The surface this nanobody covers is mostly helical, with acidic side chains and lysines around a patch of methionine, phenylalanine and isoleucine. It belongs to a Sel1 repeat-containing protein from Butyrivibrio, of which the sequence here may be a single domain.

Target: MDIQKKQKLLDLIDKAGKGSIEAAEEIAMAYFTGSLEGKKNLVKAKKWASYAAKHGSENAADILKKLS

Starting nanobody: QVQLVESGGGLVQPGGSLRLSCAASGFTFLGAIVSAMGWFRQAPGQGLEAVAAIKIILGTTYYADSVKGRFTISRDNSKNTLYLQMNSLRAEDTAVYYCAALKRIYGSGSYREVYWGQGTLVTVSS

The two are predicted to dock like this:
Amino acid sequence: MDIQKKQKLLDLIDKAGKGSIEAAEEIAMAYFTGSLEGKKNLVKAKKWASYAAKHGSENAADILKKLS
Amino acid sequence: QVQLVESGGGLVQPGGSLRLSCAASGFTFLGAIVSAMGWFRQAPGQGLEAVAAIKIILGTTYYADSVKGRFTISRDNSKNTLYLQMNSLRAEDTAVYYCAALKRIYGSGSYREVYWGQGTLVTVSS
């Protein structure tokens, strides 16, 4: 995995841990598409999308529907 | 910064077909903040009309009644490009067509921002 992509993922996780729903949504999308790790991780995509959807993310809710 | 660039407009006879494209930059369709893309049109002397929209993740589509069965919205997420296939064109379809991206803004009083392309002219005439 690209060093810049790894750093971006760590930054997003930090922001999400501080309450950013936008960051949680972006993490879910990154695992859903494989954009940061180079491969999809649907288990983590579901986990992060569930969290973001509970807090109002429309994109995260759509990810959950797509994965169901 | 978000940019949308339309192409594919032109002159076509009634009953003909055109395919409009909208290339997006400054974000990706699968990015976290854009939830839907759409096509709007404005005929000479008329207001803006919503033509078609697509939710980016689910792919659910919406069409104005005046274009149902004739127009198809689609996207290619790998090319960051939105399409409008227009078949069985009629004179009343003559308009400037605009691509739009709908961005959800989270926070107090959450709302949607709309980003617009420059427009592409479609003329349907004998």
């Amino acid at each position: 995995m690209d060093i810049q992509k790894k750093q971006k993922l760590l930054d997003l996780i930090d922001k999400a841990g501080k309450g950013s729903i936008e960051a949680a949504e972006e993490i879910a999308m990154a695992y859903f598409t494989g954009s940061l790790e180079g491969k999809k991780n649907l288990v983590k995509a579901k986990k992060w999308a569930s969290y973001a959807a509970k807090h109002g993310s429309e994109n995260a809710a759509d990810i959950l529907k797509k994965l169901s | 910064q978000v940019q949308l660039v339309e192409s594919g407009g032109g002159l076509v006879q009634p009953g003909g077909s055109l395919r409009l494209s909208c290339a997006a930059s400054g974000f990706t369709f699968l990015g976290a903040i854009v939830s839907a893309m759409g096509w709007f049109r404005q005929a000479p002397g008329q207001g803006l009309e919503a033509v078609a929209a697509i939710k980016i993740i689910l792919g659910t589509t919406y069409y104005a009644d005046s274009v149902k069965g004739r127009f198809t919205i689609s996207r290619d997420n790998s090319k960051n490009t939105l399409y409008l296939q227009m078949n069985s064109l009629r004179a009343e379809d003559t308009a400037v067509y605009y691509c739009a991206a709908l961005k959800r803004i989270y926070g107090s009083g959450s709302y949607r921002e709309v980003y617009w392309g420059q427009g592409t002219l479609v003329t349907v005439s004998s």

Every structure and change in binding below is computed, not measured. Each candidate makes one or two swaps in the running best, initially the starting nanobody, and is compared with it. Numbering runs sequentially along each chain rather than following an antibody scheme.

## Candidate 1: Lys55Asn

Is the Lys55Asn variant a stronger binder than the running best, or a weaker one?

Result: A weaker one, by prediction.

Lys55, in the binder's CDR2 loop, forms a salt bridge with target Asp62. Asparagine is shorter and uncharged, so it probably gives up that attraction, though the variant has no reliable pose to confirm it.

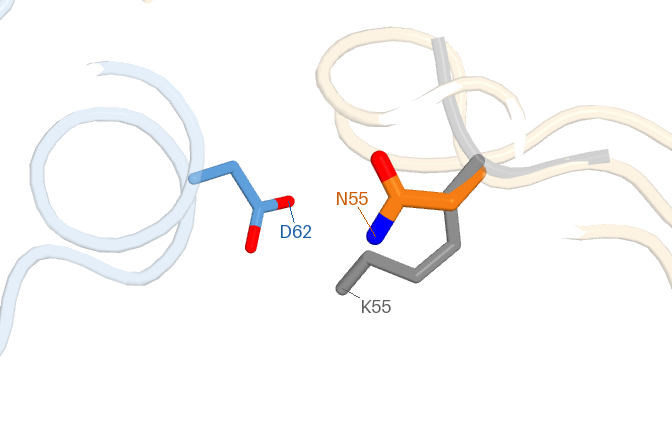
Lys55Asn beside target Asp62, overlaid on the earlier pose, with the old side chain gray, the new one orange and target residues blue. Each close-up shows one of several predicted models, with close polar atoms joined by dashes; only those that persist from model to model count as bonds in the text.

## Candidate 2: Leu30Tyr and Ile57Arg

Is binding preserved, improved or reduced following Leu30Tyr and Ile57Arg?

Result: Predicted binding is reduced.

Leu30 in CDR1 rests against target Thr33, while Ile57 in CDR2 nestles among target Met29, Phe32, Asn59, Asp62 and Ile63. That partly greasy patch may suit a charged arginine poorly, but the variant's placement is uncertain and either swap could be responsible.

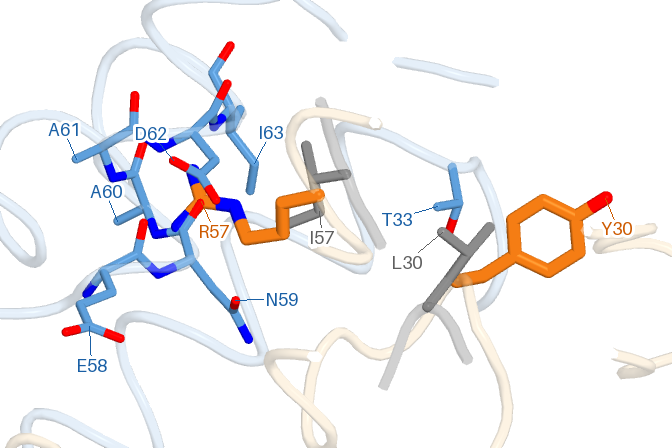
Ile57Arg and Leu30Tyr on the earlier pose, with target residues including Thr33, Asn59, Asp62 and Ile63.

## Candidate 3: Val34Met

What would you predict Val34Met does to target engagement?

Result: Probably no change in modelled engagement.

Val34 in CDR1 only grazes target Asn59. Methionine hydrogen-bonds to it through the backbone, but binder Leu30 loses touch with target Thr33. The gain and loss may cancel, and the swap is not kept.

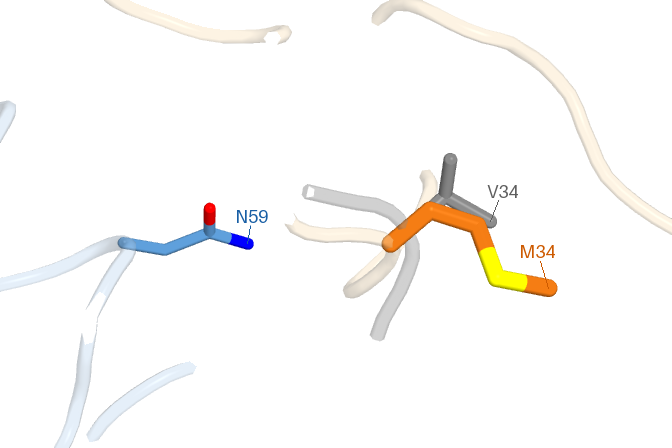
Val34Met next to target Asn59.

## Candidate 4: Ala32His and Leu58Thr

Suppose Ala32His and Leu58Thr are introduced together. What happens to binding?

Result: It is expected to weaken.

Ala32 in CDR1 hardly reaches target Asn59, whereas Leu58 in CDR2 lies against target Asp62 and Lys65. A shorter, more polar threonine might cover them less well. With no dependable pose, the two effects remain tangled.

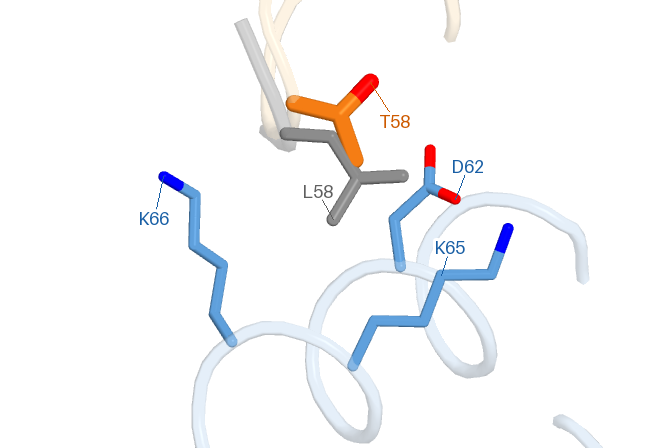
Leu58Thr with target Asp62, Lys65 and Lys66.

## Candidate 5: Ile57Tyr

Does the Ile57Tyr variant lose affinity for the target?

Result: Yes, predicted affinity drops.

This time the isoleucine facing target Met29, Phe32 and Ile63 changes alone, and no clear bound arrangement emerges. Tyrosine offers plenty of nonpolar surface, so the likely trouble is its bulk or its hydroxyl group.

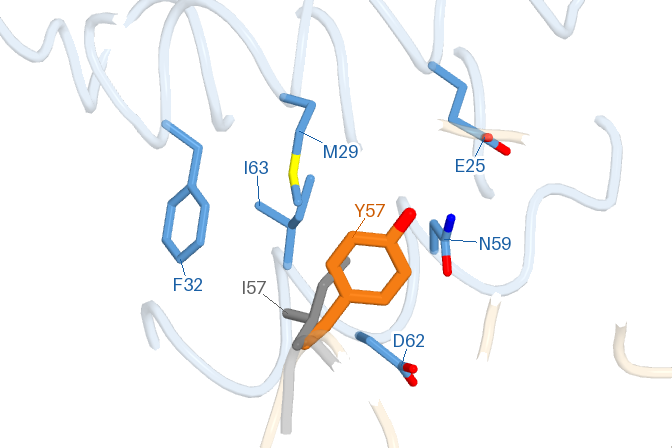
Ile57Tyr on the earlier pose, among target Glu25, Met29, Phe32, Asn59, Asp62 and Ile63.

## Candidate 6: Ala32Arg

What's Ala32Arg likely to do to binding?

Result: Next to nothing, according to the prediction.

Alanine just brushes target Asn59, and arginine finds no lasting partner, although neighboring binder Ile33 now meets target Met29. Position 32 seems to tolerate a long side chain without profiting from it. Alanine stays.

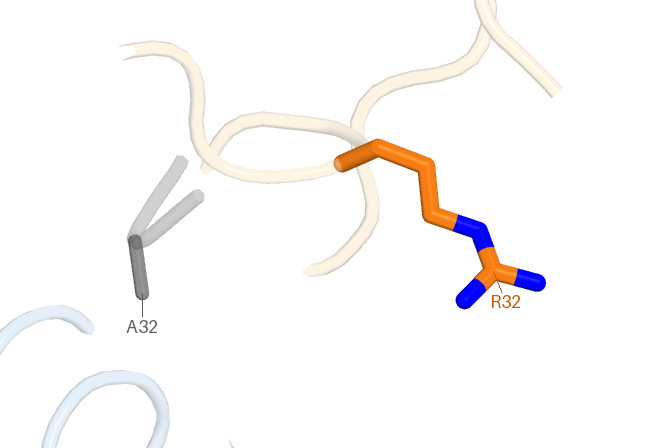
Ala32Arg with the old binder overlaid on the new pose and no target residue near enough to draw.

## Candidate 7: Arg112Tyr

Which better describes the Arg112Tyr variant: stronger than the running best, or weaker?

Result: It is computed to be weaker.

Arg112 in CDR3 makes a salt bridge with target Glu58. The variant cannot be placed with confidence, but a neutral tyrosine cannot supply that charge pairing, which plausibly explains the decline. The starting nanobody remains the running best.

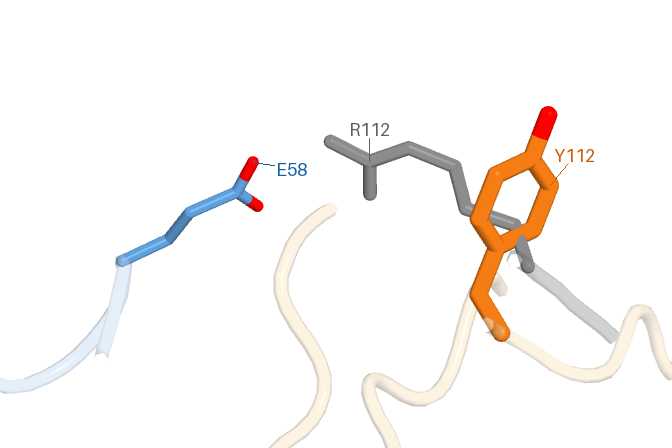
Arg112Tyr on the earlier pose, beside target Glu58.

## Candidate 8: Leu30Pro and Ile105Gly

Do Leu30Pro and Ile105Gly preserve, improve or reduce binding?

Result: They improve predicted binding.

Binder position 30 trades target Thr33 for Lys8, and binder Phe29 gains contact with target Lys5, Lys8 and Leu12. Position 105 in CDR3 has no stable contact before or after. Proline restricts a backbone and glycine loosens one, so either could reshape its loop. Both swaps are carried forward.

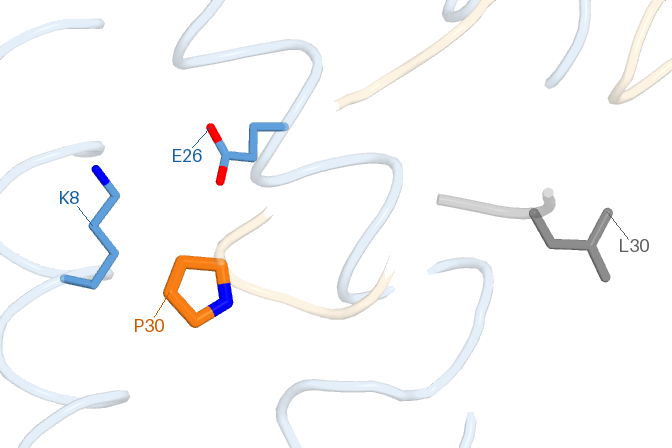
Leu30Pro near target Lys8 and Glu26, with the old binder overlaid on the new pose.

## Candidate 9: Leu58Thr

What consequence would you predict for Leu58Thr on its own?

Result: Much weaker modelled engagement.

Leucine leans on target Asp62 and Lys65, while the threonine variant has no trustworthy pose. Even charged residues have hydrocarbon stems that a nonpolar neighbor can cover, and threonine is probably too short and polar for the job.

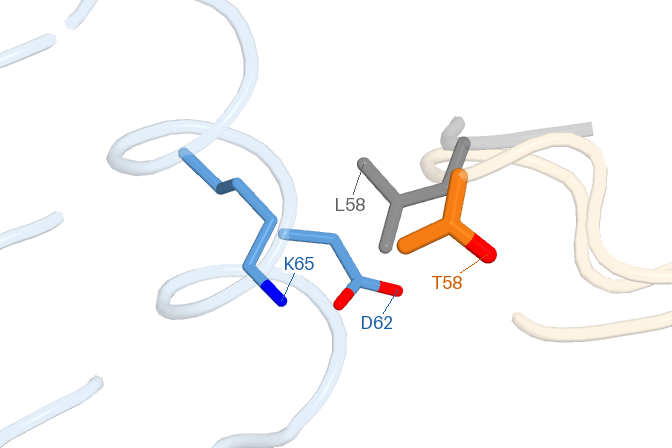
Leu58Thr on the earlier pose, beside target Asp62 and Lys65.

## Candidate 10: Arg104Tyr and Tyr106Thr

Suppose CDR3 takes on Arg104Tyr and Tyr106Thr. How does binding respond?

Result: It is predicted to weaken sharply.

Arg104 forms a salt bridge with target Glu58. Tyr106 spreads over target Ile21, Glu22, Glu25, Gly56 and Ser57, hydrogen-bonding to Glu25. The swaps remove a charge from one site and a broad ring from the other. Either loss could matter, and the new contacts are unresolved.

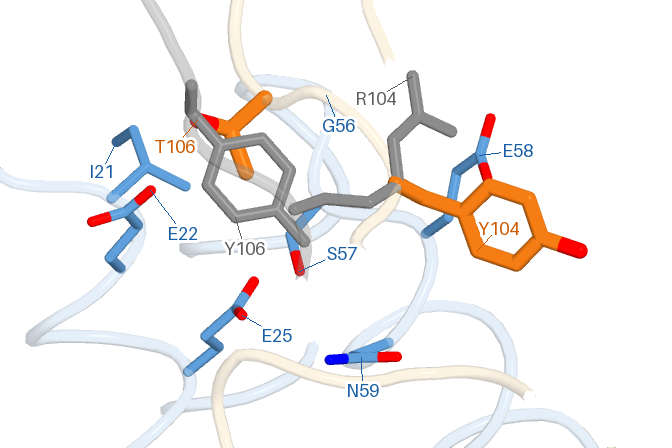
Tyr106Thr and Arg104Tyr with target residues including Ile21, Glu22, Glu25 and Glu58.

## Candidate 11: Pro30Leu

Does Pro30Leu, which restores the original residue, cost affinity?

Result: Yes, computed affinity falls.

Proline sits against target Lys8, and where leucine would settle is unclear. Because Gly105 is unchanged, the comparison suggests that proline contributes to the advantage of the current running best. Pro30 is retained.

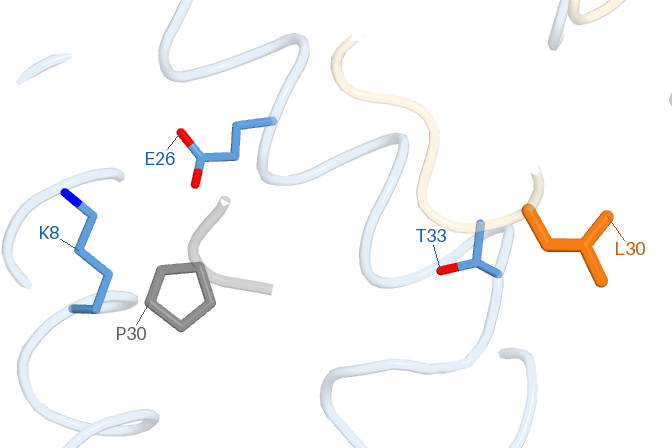
Pro30Leu on the earlier pose, with target Lys8, Glu26 and Thr33.

## Candidate 12: Glu113Val

What's Glu113Val likely to do to binding?

Result: Enhance it, the prediction says.

Neither residue at this CDR3 position holds a steady contact with the target. Elsewhere, binder Ser35 gains a hydrogen bond to target Asn59, and binder Leu58 reaches target Lys66. Removing a negative charge may ease the approach to an acidic surface or shift the loop, but no direct contact explains the gain. Val113 joins the running best.

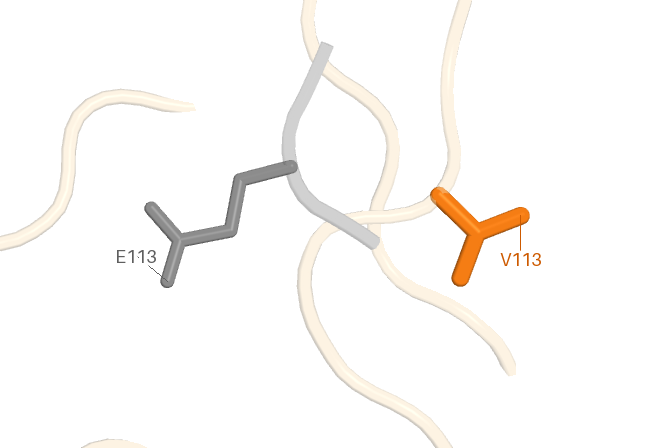
Glu113Val with the old binder overlaid on the new pose and no target residue within drawing range.

## Candidate 13: Leu58Ile and Tyr106Gly

Do Leu58Ile and Tyr106Gly make a stronger binder or a weaker one?

Result: A far weaker one, as modelled.

Ile58 keeps target Asp62 and Lys65 but misses Lys66. Gly106 gives up the tyrosine's hold on target Glu22, Glu25 and Ser57. Binder Val34 also loses a backbone hydrogen bond to target Asn59, and binder Lys55 a salt bridge to target Glu58. Deleting the ring is the more drastic chemical change, but its share is not isolated.

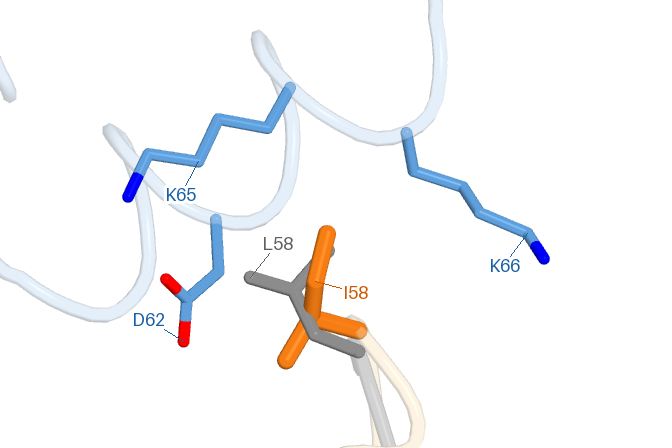
Leu58Ile with target Asp62, Lys65 and Lys66.

## Candidate 14: Tyr106Arg

Is binding preserved, improved or reduced after Tyr106Arg?

Result: It is expected to be reduced.

Arginine looks like a natural partner for target Glu22 and Glu25, yet it makes no persistent contact. The tyrosine's packing and hydrogen bond disappear, as does binder Val34's backbone bond to target Asn59. This site apparently values a ring and hydroxyl over opposite charge.

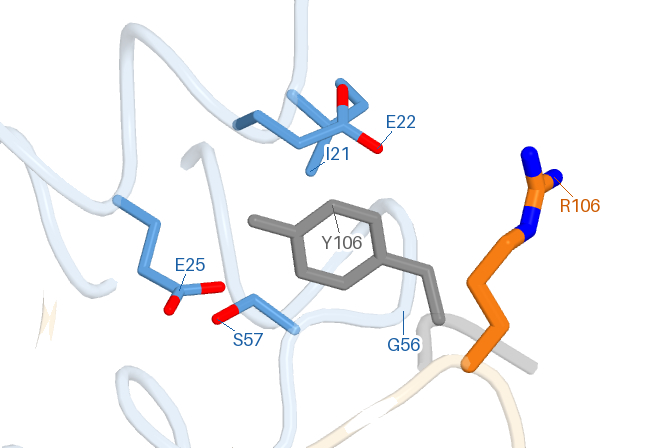
Tyr106Arg with target Ile21, Glu22, Glu25, Gly56 and Ser57.

## Candidate 15: Ile57Ser

Can you predict how Ile57Ser affects target engagement?

Result: Computed engagement is much weaker.

Small, polar serine probably leaves target Met29, Phe32 and Ile63 poorly covered, although no convincing pose shows this. Taken with the tyrosine variant, and less cleanly the arginine one, it suggests a need for a medium-sized nonpolar side chain.

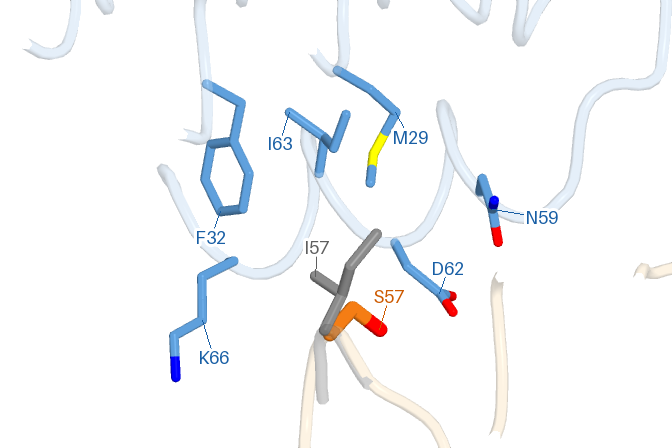
Ile57Ser on the earlier pose, among target Met29, Phe32, Asn59, Asp62, Ile63 and Lys66.

## Candidate 16: Ser35Tyr

Suppose Ser35Tyr is introduced into CDR1. What happens to binding?

Result: It is predicted to weaken greatly.

Serine's hydrogen bond to target Asn59 gives way to a tyrosine pressed against target Glu58 and Asn59, and binder Lys55 loses its salt bridge to Glu58. The ring seems to crowd a polar network, costing more than its packing repays.

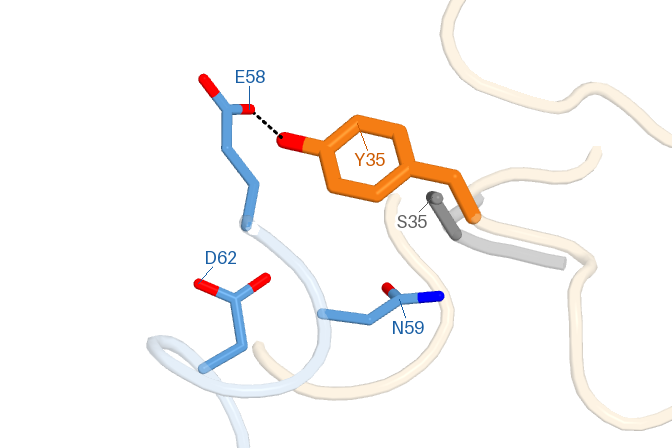
Ser35Tyr with target Glu58, Asn59 and Asp62.

## Candidate 17: Pro30Leu

With Val113 now in place, does the Pro30Leu variant lose affinity?

Result: No, it gains predicted affinity.

Position 30 leaves target Lys8 for Met29 and Thr33, plausible partners for a leucine. Binder Phe29 releases target Lys5, Lys8 and Leu9, while binder Ala32 settles against target Glu25 and Glu26, and binder Ser35 hydrogen-bonds to target Glu58.

The same swap fares worse in candidate 11, which differs only at position 113, so the way CDR1 settles appears to depend on CDR3. Leucine is kept.

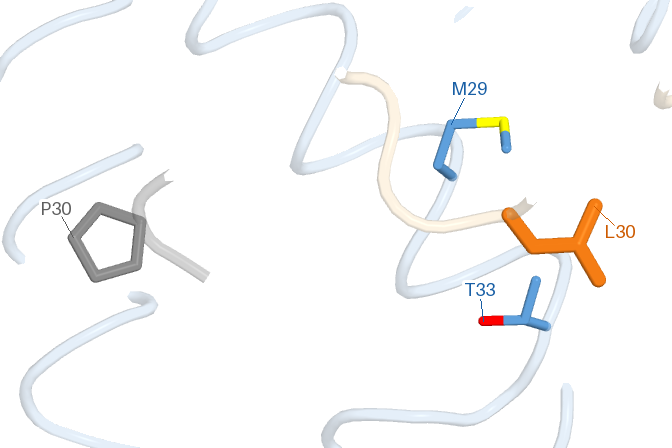
Pro30Leu beside target Met29 and Thr33, with the old binder overlaid on the new pose.

## What this target wants

The best design overall is candidate 17, which is predicted to bind far better than the start and has a confidently modelled interface. With position 30 back to leucine, it differs from the start only by Ile105Gly and Glu113Val. Neither residue steadily touches the target, so any benefit is presumably indirect.

Final nanobody: QVQLVESGGGLVQPGGSLRLSCAASGFTFLGAIVSAMGWFRQAPGQGLEAVAAIKIILGTTYYADSVKGRFTISRDNSKNTLYLQMNSLRAEDTAVYYCAALKRGYGSGSYRVVYWGQGTLVTVSS

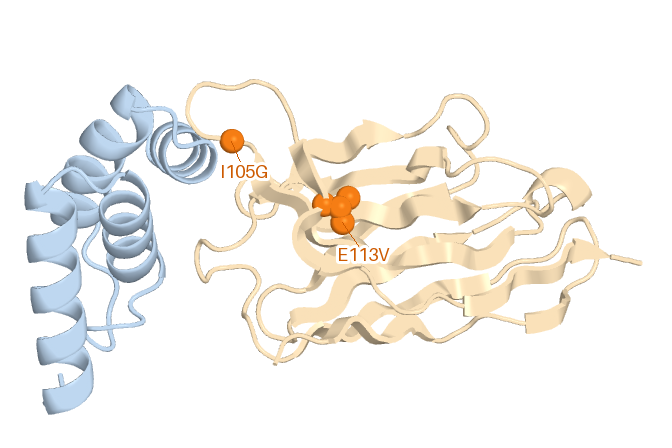
The final complex, with the target pale blue, the binder pale orange and the changed residues, Ile105Gly and Glu113Val, as orange spheres.

The predictions favor medium-sized nonpolar side chains in CDR2: Ile57 on the patch formed by target Met29, Phe32 and Ile63, and Leu58 along target Asp62, Lys65 and Lys66. In CDR3 they favor the aromatic Tyr106, lying across target Gly56 and Ser57 and hydrogen-bonding to Glu25.

Around these, they favor well-placed positive charge. In the final model, binder Lys55 pairs with target Glu58 and Asp62, binder Arg104 with Glu58, and binder Lys103 with Glu25. Binder Ser35 and Tyr111 add hydrogen bonds to target Glu58, and the backbone of binder Val34 bonds to target Asn59. Lys103 and Tyr111 are never swapped, so their roles rest on the structure alone.

The predictions argue against removing the charge at binder position 55 or 112, putting a small polar residue at 57 or 58, fitting a bulky ring at 35 or 57, and giving up the ring at 106. At position 30 they favor proline alongside Glu113 but leucine alongside Val113, so a rejected swap can deserve another look once the rest of the binder changes.